Antibody side-chain swaps against HybF

The target was the hydrogenase nickel incorporation protein HybF, from unclassified Actinomycetota.

Target sequence: MHEIGITQGIIDRAREAAVQNGAERITEVHIVITPVADFTEDALQMFFTMLTEDDDLFRGAVLHADHRPVAATCQECGDEFSVEAPGPTCPKCGSFNVRLDPEAPMVQLTDVIIDEG

Starting antibody Fv, with heavy chain (HC) and light chain (LC) each numbered sequentially: VH: EVQLLESGGGLVQPGGSLRLSCAASGFTFRRHAMSWVRQAPGKGLEWVSTILSDGGLTYDAESVKGRFTISRDNSKNTLYLQMNSLRAEDTAVYYCAKKRLDFDLYPDDLDEYPWGQGTLVTVSS VL: QSALTQPRSVSGSPGQSVTISCTGTRSDVGRLNVVSWYQQHPGKAPKVIIYDDSNRPSGVPDRFSGSKSGNTASLTISGLQAEDEADYYCSALVRSKQLFGGGTKVTVL

A model of the two together, with the target as the first chain:
């Protein structure tokens, strides 16, 4: 499942940031998830727990996800709008032929909260 | 058309250095993790190194750690492998490969996993 | 330490099915580690034929199928054709590092 790989990448990036800042513990990992994602927050939460359960750096760490909208354009009428959930329809004409911002990520690491001791 | 083209292979003495390049086209290079995989003559595939899409993290096989450095230049759509302290057992065809399971933070719109044609590195006296 | 174990060779007649096993440890091939399969014809670069245990990339015939159970992944080639004669490698992604099997030569009789 590519969710496992995505979650491992978040963990690896958080570890690198924490190590560069001399951390003994990571207490919080903050991510953004967008409607472009083909997975749920629940899947990331489950894999985060499984992949960190034996890792002292992440002992007790909490994964915080913020769900952020993305820009979209209706391919039928050209209206531009913001999408907050998967499977959007155009608010102007009702078309489901909608293009999400091609530069929007599925998920992004935004912050790592550490405890130096 | 998706293409990966390796270059920089050649004959080198033990202890020498080479830098491999891989020119990528036909996909959004900056969004994908990339790997080097090698194949010694008559042998199987051996993973060498992986670099994530933003270049921030790398992973190396134990056999090359400390000697080889993977890098990328997303502005030039190019992947690199700097090989130092070369040994006879490093003799192989080196392939550049696009990864799917690579911790990308973006959707992979291409259902293609290209490998280059390979470039031969021979380490011999 | 652990290489993924594949048979050195398998063979079948045209139209038959062959199955290639890929066995690792629980930490190599278990639920948390996705498996891919590669086909390599002589003198050519490898080509991905299965990713994420059982998915086929575009252009790969549906006679290629992948599965995984316990510590063993399997590639099945049904309706065997002459062009399927090649070397086949399995691979697992283990904690961001890649393992390859030793390869299996498929011979079409």
């Amino acid at each position: 499942m590519h969710e496992i790989g995505i979650t491992q990448g978040i963990i690896d990036r958080a570890r690198e940031a924490a190590v560069q800042n001399g951390a003994e513990r990571i207490t919080e990992v903050h991510i953004v998830i967008t409607p472009v994602a083909d997975f749920t927050e629940d899947a990331l939460q489950m894999f985060f727990t499984m992949l960190t359960e034996d890792d002292d750096l992440f002992r007790g760490a909490v994964l915080h996800a913020d769900h952020r909208p993305v820009a979209a354009t209706c391919q039928e009428c050209g209206d531009e709008f913001s999408v907050e959930a998967p499977g959007p329809t155009c608010p102007k004409c009702g078309s489901f032929n909608v293009r999400l911002d091609p530069e929007a990520p599925m998920v992004q690491l935004t912050d790592v909260i550490i405890d130096e001791g | 058309e998706v293409q990966l083209l390796e270059s920089g292979g050649g004959l080198v003495q033990p202890g020498g250095s080479l830098r491999l390049s891989c020119a990528a086209s036909g996909f959004t290079f900056r969004r994908h993790a990339m790997s080097w995989v090698r194949q010694a003559p008559g042998k199987g595939l051996e993973w060498v190194s992986t670099i994530l899409s933003d270049g921030g993290l790398t992973y190396d096989a134990e056999s090359v750690k400390g000697r080889f450095t993977i890098s990328r230049d997303n502005s030039k759509n190019t992947l690199y492998l700097q090989m130092n302290s070369l040994r006879a057992e490093d003799t192989a065809v080196y392939y550049c490969a696009k990864k799917r399971l690579d911790f990308d933070l973006y959707p992979d719109d291409l259902d293609e996993y290209p490998w280059g044609q390979g470039t031969l590195v021979t380490v011999s006296s | 330490q652990s290489a993924l174990t594949q048979p050195r060779s398998v063979s079948g007649s045209p139209g038959q099915s062959v199955t290639i096993s890929c066995t690792g440890t629980r930490s190599d091939v278990g639920r948390l580690n996705v498996v891919s399969w590669y086909q390599q014809h002589p003198g050519k670069a490898p080509k991905v034929i299965i990713y994420d245990d059982s998915n086929r990339p575009s252009g790969v015939p549906d006679r290629f199928s992948g599965s995984k159970s316990g510590n063993t992944a399997s590639l099945t080639i049904s309706g065997l054709q002459a062009e399927d004669e090649a070397d086949y490698y399995c691979s697992a992604l283990v904690r961001s590092k890649q393992l390859f099997g030793g390869g299996t030569k498929v011979t079409v009789l």

All structures and effects on binding described here were computed, and none was tested by experiment.

1. The first design swapped HC serine 53 to aspartate, HC aspartate 104 to valine, LC valine 34 to isoleucine and LC serine 96 to histidine. Predicted affinity was far lower than for the starting antibody, our initial reference. Originally, both HC residues only grazed the target, LC Val34 rested on its Met1, and LC Ser96 hydrogen-bonded to its Asp12. The variant had no reliable pose, so no single swap could be blamed.

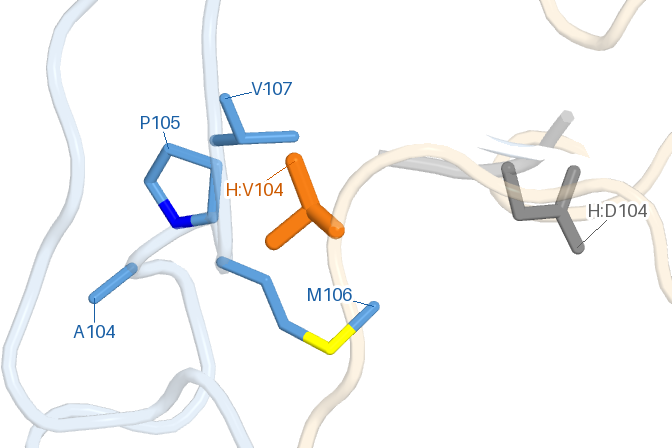
HC aspartate 104 to valine, overlaid on the earlier pose, with the old side chain gray, the new one orange and target Ala104 to Val107 blue. Dashes in these pictures mark polar contacts in a single prediction; only those that persist from model to model count as bonds in the text.

2. Swapping HC aspartate 54 to tryptophan and LC serine 96 to leucine was predicted to destabilize the complex severely. HC Asp54, in CDR-H2, had formed a salt bridge with target Arg13. No dependable pose emerged, perhaps because the greasy replacements could supply neither that charge nor the hydrogen bond to target Asp12.

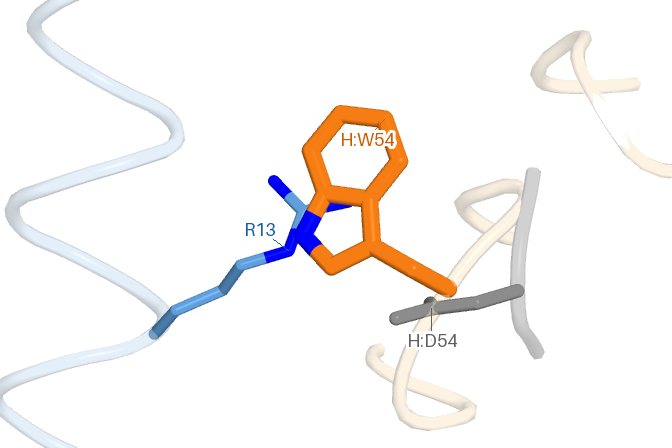
HC aspartate 54 to tryptophan, overlaid on the earlier pose beside target Arg13.

3. With HC arginine 31 to lysine and HC proline 107 to valine, computed binding went down sharply. In CDR-H1, HC Arg31 had bound target Glu103 and the backbone of Pro102, while HC Pro107 lay against target Val36 and Met106. The variant's placement was uncertain. Losing proline's rigid ring may have loosened CDR-H3.

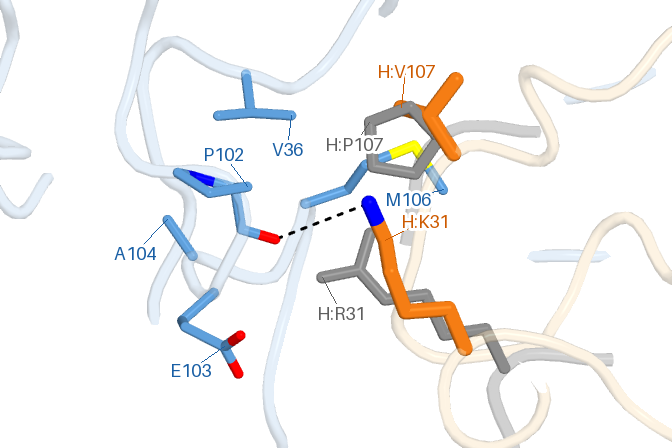
HC proline 107 to valine and arginine 31 to lysine, with target Val36, Pro102, Glu103 and Met106.

4. Next came HC phenylalanine 103 to methionine and LC arginine 31 to tyrosine. Predicted affinity was higher, and this became the reference. HC Met103, like the phenylalanine, only brushed the target helix around Gly9. In CDR-L1, however, an arginine that had skimmed target Ile4 gave way to a ring nestled against Met1, Phe47 and Met50. That hydrophobic fit plausibly helped, though neither swap was tried alone.

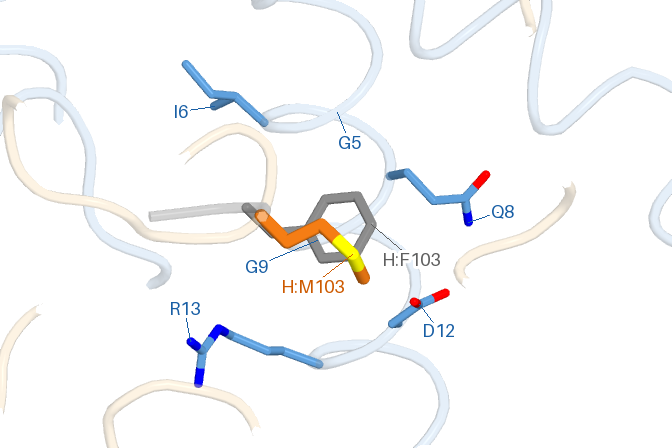
HC phenylalanine 103 to methionine, with target Gly5, Ile6, Gly9, Asp12 and Arg13.

5. HC aspartate 104 to alanine, paired with LC leucine 32 to phenylalanine, was expected to hurt badly. LC Leu32 had fitted among target Ile4, Phe47, Met50 and Leu51, where a rigid ring might be too large. HC Asp104 hardly reached target Ile6, but might have supported its own loop. Without a credible pose, both remained guesses.

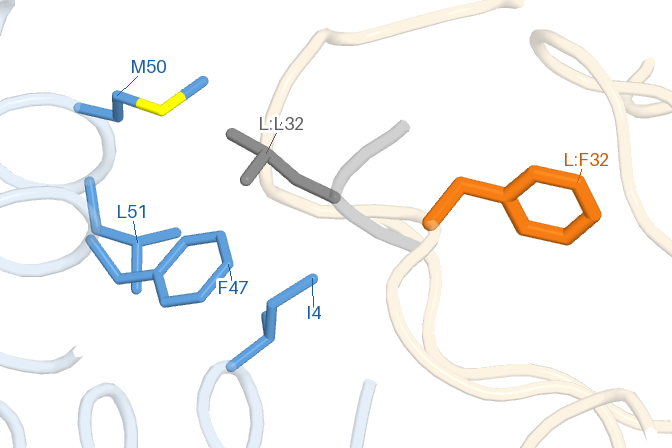
LC leucine 32 to phenylalanine, overlaid on the earlier pose with target Ile4, Phe47, Met50 and Leu51.

6. Computed binding fell steeply after two CDR-H3 swaps, HC leucine 101 to phenylalanine and HC tyrosine 106 to phenylalanine. The leucine had just grazed target Ile6, and the tyrosine had covered target Ala104 and Pro105. These contacts did not explain why such modest changes left no trustworthy pose.

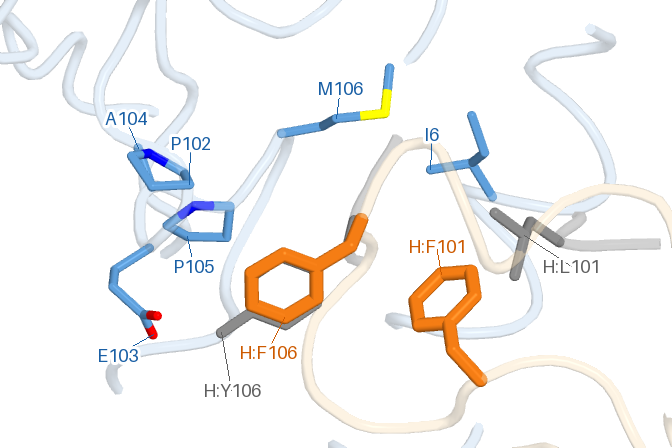
HC tyrosine 106 and leucine 101, each to phenylalanine, with target Ile6 and Pro102 to Met106.

7. This design combined HC leucine 52 to tryptophan, HC leucine 57 to tyrosine, LC tyrosine 31 to isoleucine and LC valine 34 to leucine. Its predicted affinity was lower. HC Trp52 gained packing on target Gly9, Asp12 and Arg13, while HC Tyr57 hydrogen-bonded to Glu16 but gave up leucine's packing on Asp12 and Arg13. LC Ile31 abandoned the target's Phe47 and Met50, and LC Leu34 met Met1 only lightly. The losses apparently outweighed the gains.

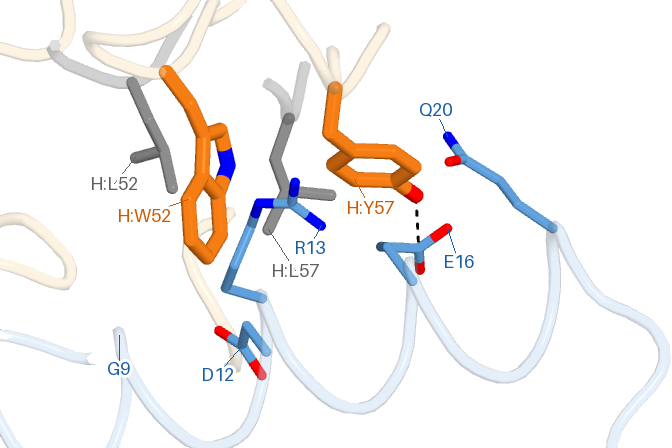
HC leucine 57 to tyrosine and leucine 52 to tryptophan, overlaid on the new pose with target Gly9, Asp12, Arg13 and Glu16.

8. HC arginine 30 to lysine and HC tyrosine 59 to alanine were together predicted to destabilize the complex greatly. The arginine's salt bridge to target Glu103 disappeared, as did the tyrosine's hydrogen bond to Asp12. Neither replacement held a steady contact: alanine lacks the reach and the hydroxyl, and lysine's charge seemed insufficient here.

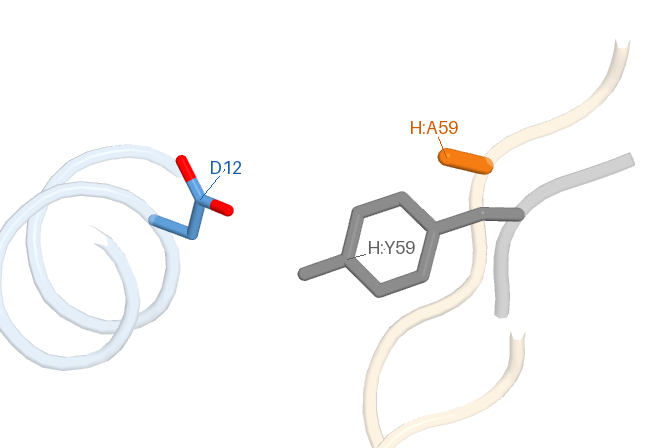
HC tyrosine 59 to alanine, with target Asp12.

9. The swaps here were HC leucine 52 to tryptophan, HC methionine 103 to phenylalanine, HC leucine 105 to isoleucine and LC tyrosine 31 to glycine. Computed binding went far down. The pose shifted, with HC Trp52 and Phe103 leaning on target Arg13. HC Ile105 kept backbone bonding to target Met106 but packed against Ile6 instead of Val107. LC Gly31 had no side chain to offer Phe47 and Met50, and LC Val34 slipped off Met1, again suggesting that the light chain's hydrophobic grip mattered.

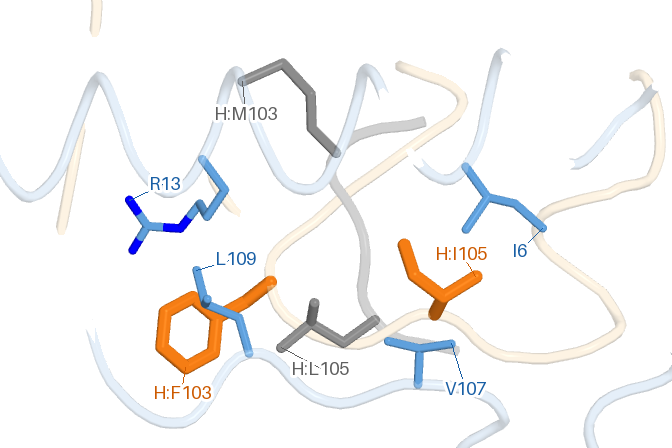
HC methionine 103 to phenylalanine and leucine 105 to isoleucine, overlaid on the new pose with target Ile6, Arg13, Val107 and Leu109.

10. A lone swap in CDR-H2, HC leucine 57 to valine, was predicted to stabilize the complex and gave the new reference. Valine preserved the packing on target Asp12, Arg13 and Glu16. HC Leu52 now settled against Arg13, although LC Val34 lost its packing on Met1. The shorter side chain may have let this loop sit more snugly.

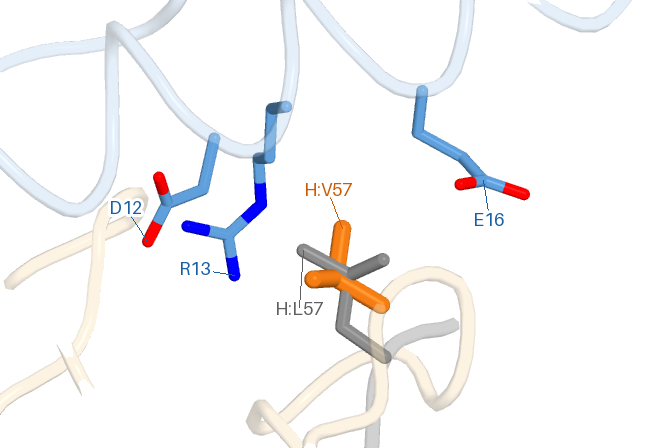
HC leucine 57 to valine, with target Asp12, Arg13 and Glu16.

11. HC leucine 52 to glutamine, HC tyrosine 106 to tryptophan, LC valine 34 to leucine and LC arginine 95 to lysine came together. Computed binding went up, and all were carried forward. HC Gln52 added a hydrogen bond to target Arg13 while still packing there. HC Trp106 spread its larger ring over target Glu103 as well as Ala104 and Pro105. LC Leu34 reached Met1 and Ile4 firmly, whereas LC Lys95 stayed peripheral. Credit could not be divided among them.

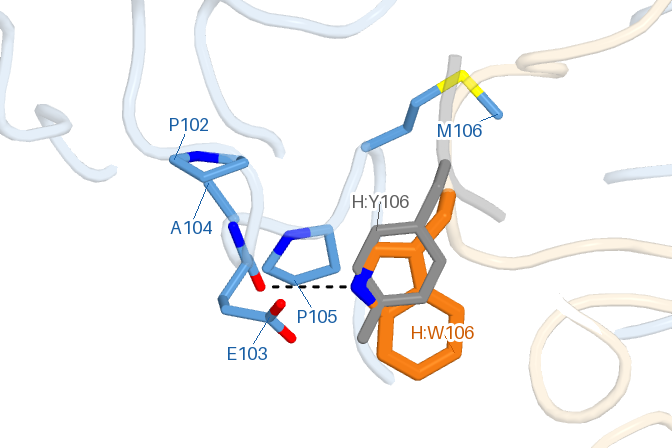
HC tyrosine 106 to tryptophan, with target Pro102 to Met106.

12. On its own, HC arginine 31 to lysine left predicted affinity about the same, and the reference stayed. Lysine kept the hydrogen bond to the target's Pro102 backbone but lost the salt bridge to Glu103. That bridge therefore looked dispensable, which cast suspicion on the proline swap in design 3, albeit in a different background.

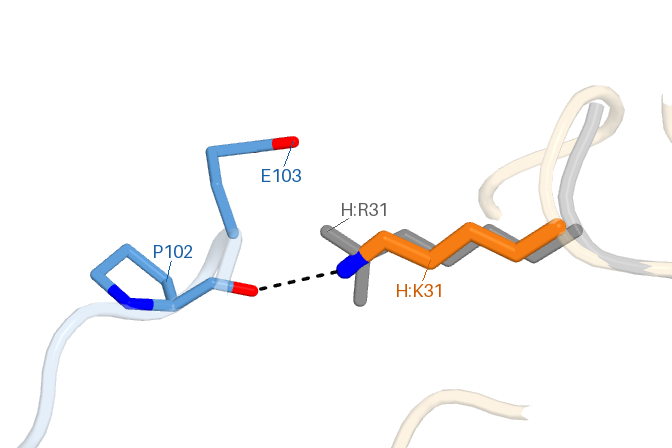
HC arginine 31 to lysine, with target Pro102 and Glu103.

13. HC proline 107 to glutamate, LC tyrosine 31 to aspartate, LC leucine 34 to lysine and LC serine 96 to glutamate were expected to hurt greatly. No convincing pose remained. The first three put charges where the binder had covered hydrophobic target residues, including Val36, Phe47 and Ile4. The last replaced the partner of target Asp12 with an acid likely to repel it.

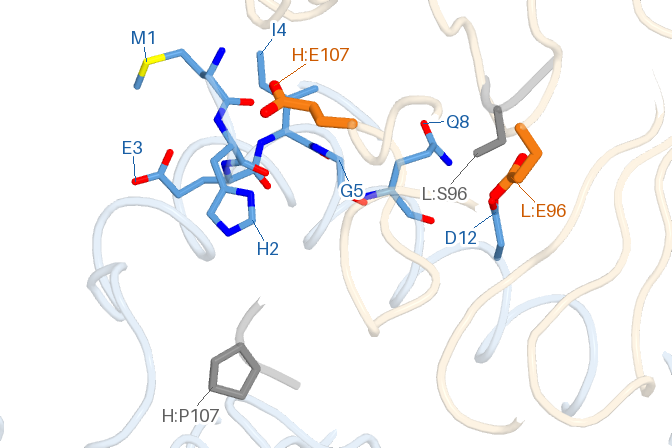
HC proline 107 and LC serine 96, each to glutamate, overlaid on the earlier pose with target Met1 to Gly5, Gln8 and Asp12.

14. For HC serine 53 to arginine, predicted affinity was much lower. The serine had sat at the edge of target Arg13, and the variant could not be placed reliably. Crowding or like-charge repulsion was plausible. Since design 1, with aspartate here, also fared poorly, the site may simply suit a small neutral residue.

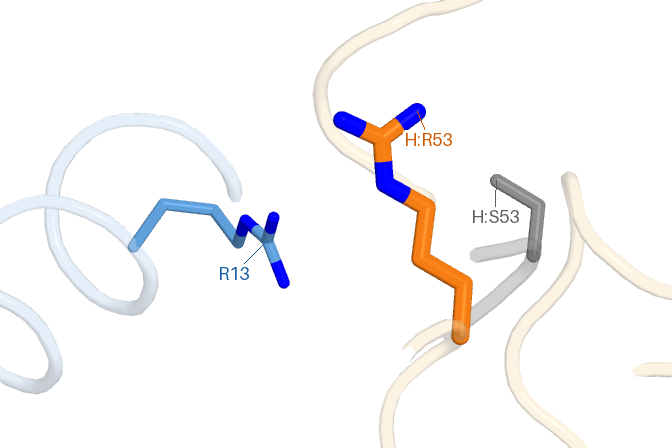
HC serine 53 to arginine, with target Arg13.

15. LC leucine 34 to phenylalanine was predicted to destabilize the complex. The ring kept leucine's packing on target Met1 and Ile4 and added His2, so lost contacts were not the explanation. Its bulk may have fitted awkwardly against the target's N-terminus.

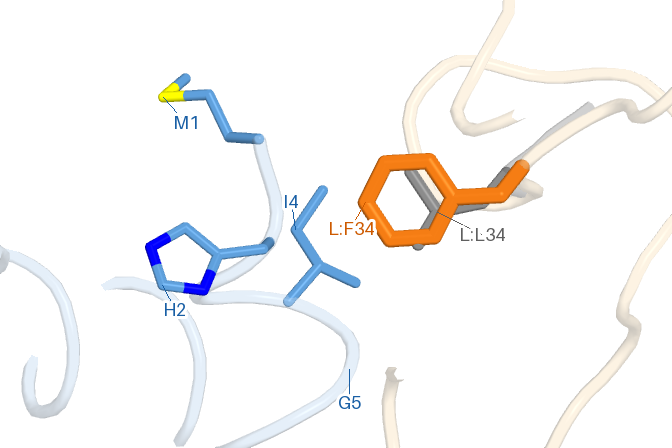
LC leucine 34 to phenylalanine, with target Met1, His2, Ile4 and Gly5.

16. Computed binding went down with HC arginine 31 to histidine, HC glutamine 52 to tyrosine, LC leucine 32 to isoleucine and LC aspartate 52 to tyrosine. HC His31 lost arginine's polar bonds. HC Tyr52 bonded to target Asp12 instead of Arg13, which HC Ser53 picked up. LC Tyr52 packed against target Met1 and His2, but HC Arg100 lost its hydrogen bond to His2. LC Ile32 loosened from the hydrophobic patch, and both it and LC Tyr31 let go of target Phe47, a likely contributor.

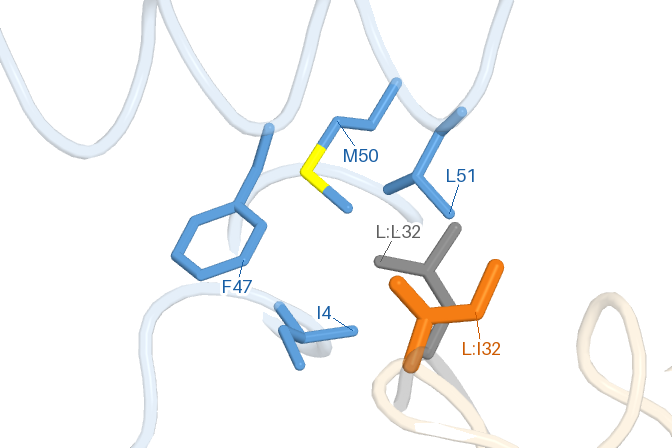
LC leucine 32 to isoleucine, with target Ile4, Phe47, Met50 and Leu51.

17. Alone, HC leucine 101 to phenylalanine made little difference to computed binding and was not kept. A glancing contact with target Gly5 became one with Ile6. This tolerance pointed toward the tyrosine swap in design 6, although the background had changed.

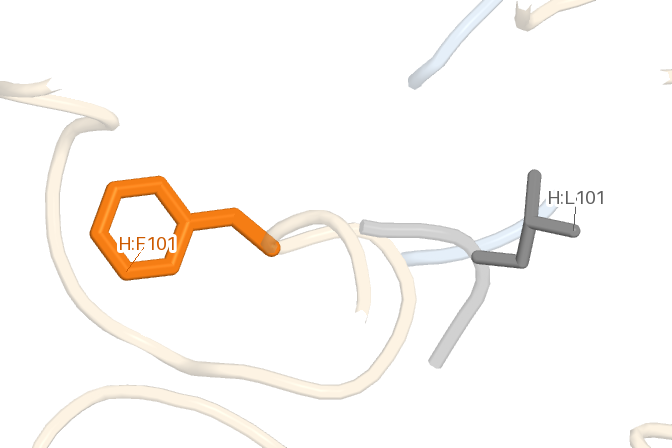
HC leucine 101 to phenylalanine, overlaid on the new pose, with no target residue close enough to draw.

Design 11 was the best overall, with a confidently modeled interface and predicted affinity far above the start. It carried HC Gln52, Val57, Met103 and Trp106, and LC Tyr31, Leu34 and Lys95.

Final sequence: VH: EVQLLESGGGLVQPGGSLRLSCAASGFTFRRHAMSWVRQAPGKGLEWVSTIQSDGGVTYDAESVKGRFTISRDNSKNTLYLQMNSLRAEDTAVYYCAKKRLDMDLWPDDLDEYPWGQGTLVTVSS VL: QSALTQPRSVSGSPGQSVTISCTGTRSDVGYLNLVSWYQQHPGKAPKVIIYDDSNRPSGVPDRFSGSKSGNTASLTISGLQAEDEADYYCSALVKSKQLFGGGTKVTVL

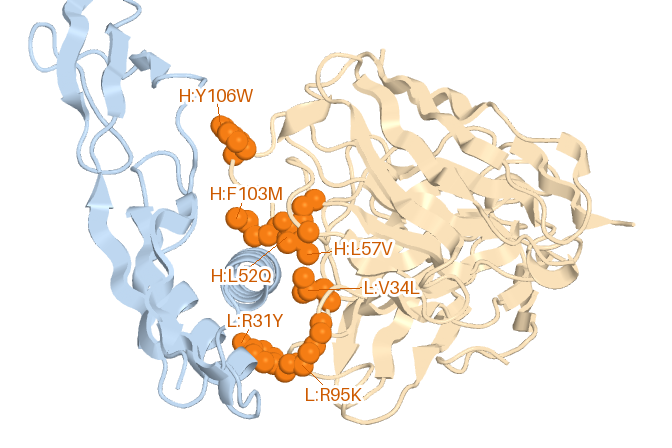
The final complex, with the target pale blue, the binder pale orange and side chains differing from the start as orange spheres.

The predictions favored hydrophobic cover for the target's Met1, Ile4, Phe47, Met50 and Leu51, through an aromatic LC Tyr31 and leucines at LC 32 and 34. Around target Asp12 and Arg13, they favored neutral hydrogen-bonding partners, LC Ser96, HC Tyr59 and HC Gln52, beside a compact HC Val57. Along target Glu103 to Val107, they favored HC Arg30 for charge pairing, HC Leu105 for backbone bonding and packing, a broad ring at HC 106 and proline at HC 107.

The clearest things to avoid were arginine at HC 53 and phenylalanine at LC 34. Combined swaps also argued against charges on the hydrophobic patches and against removing the partners of target Asp12. More contact alone did not ensure higher predicted affinity.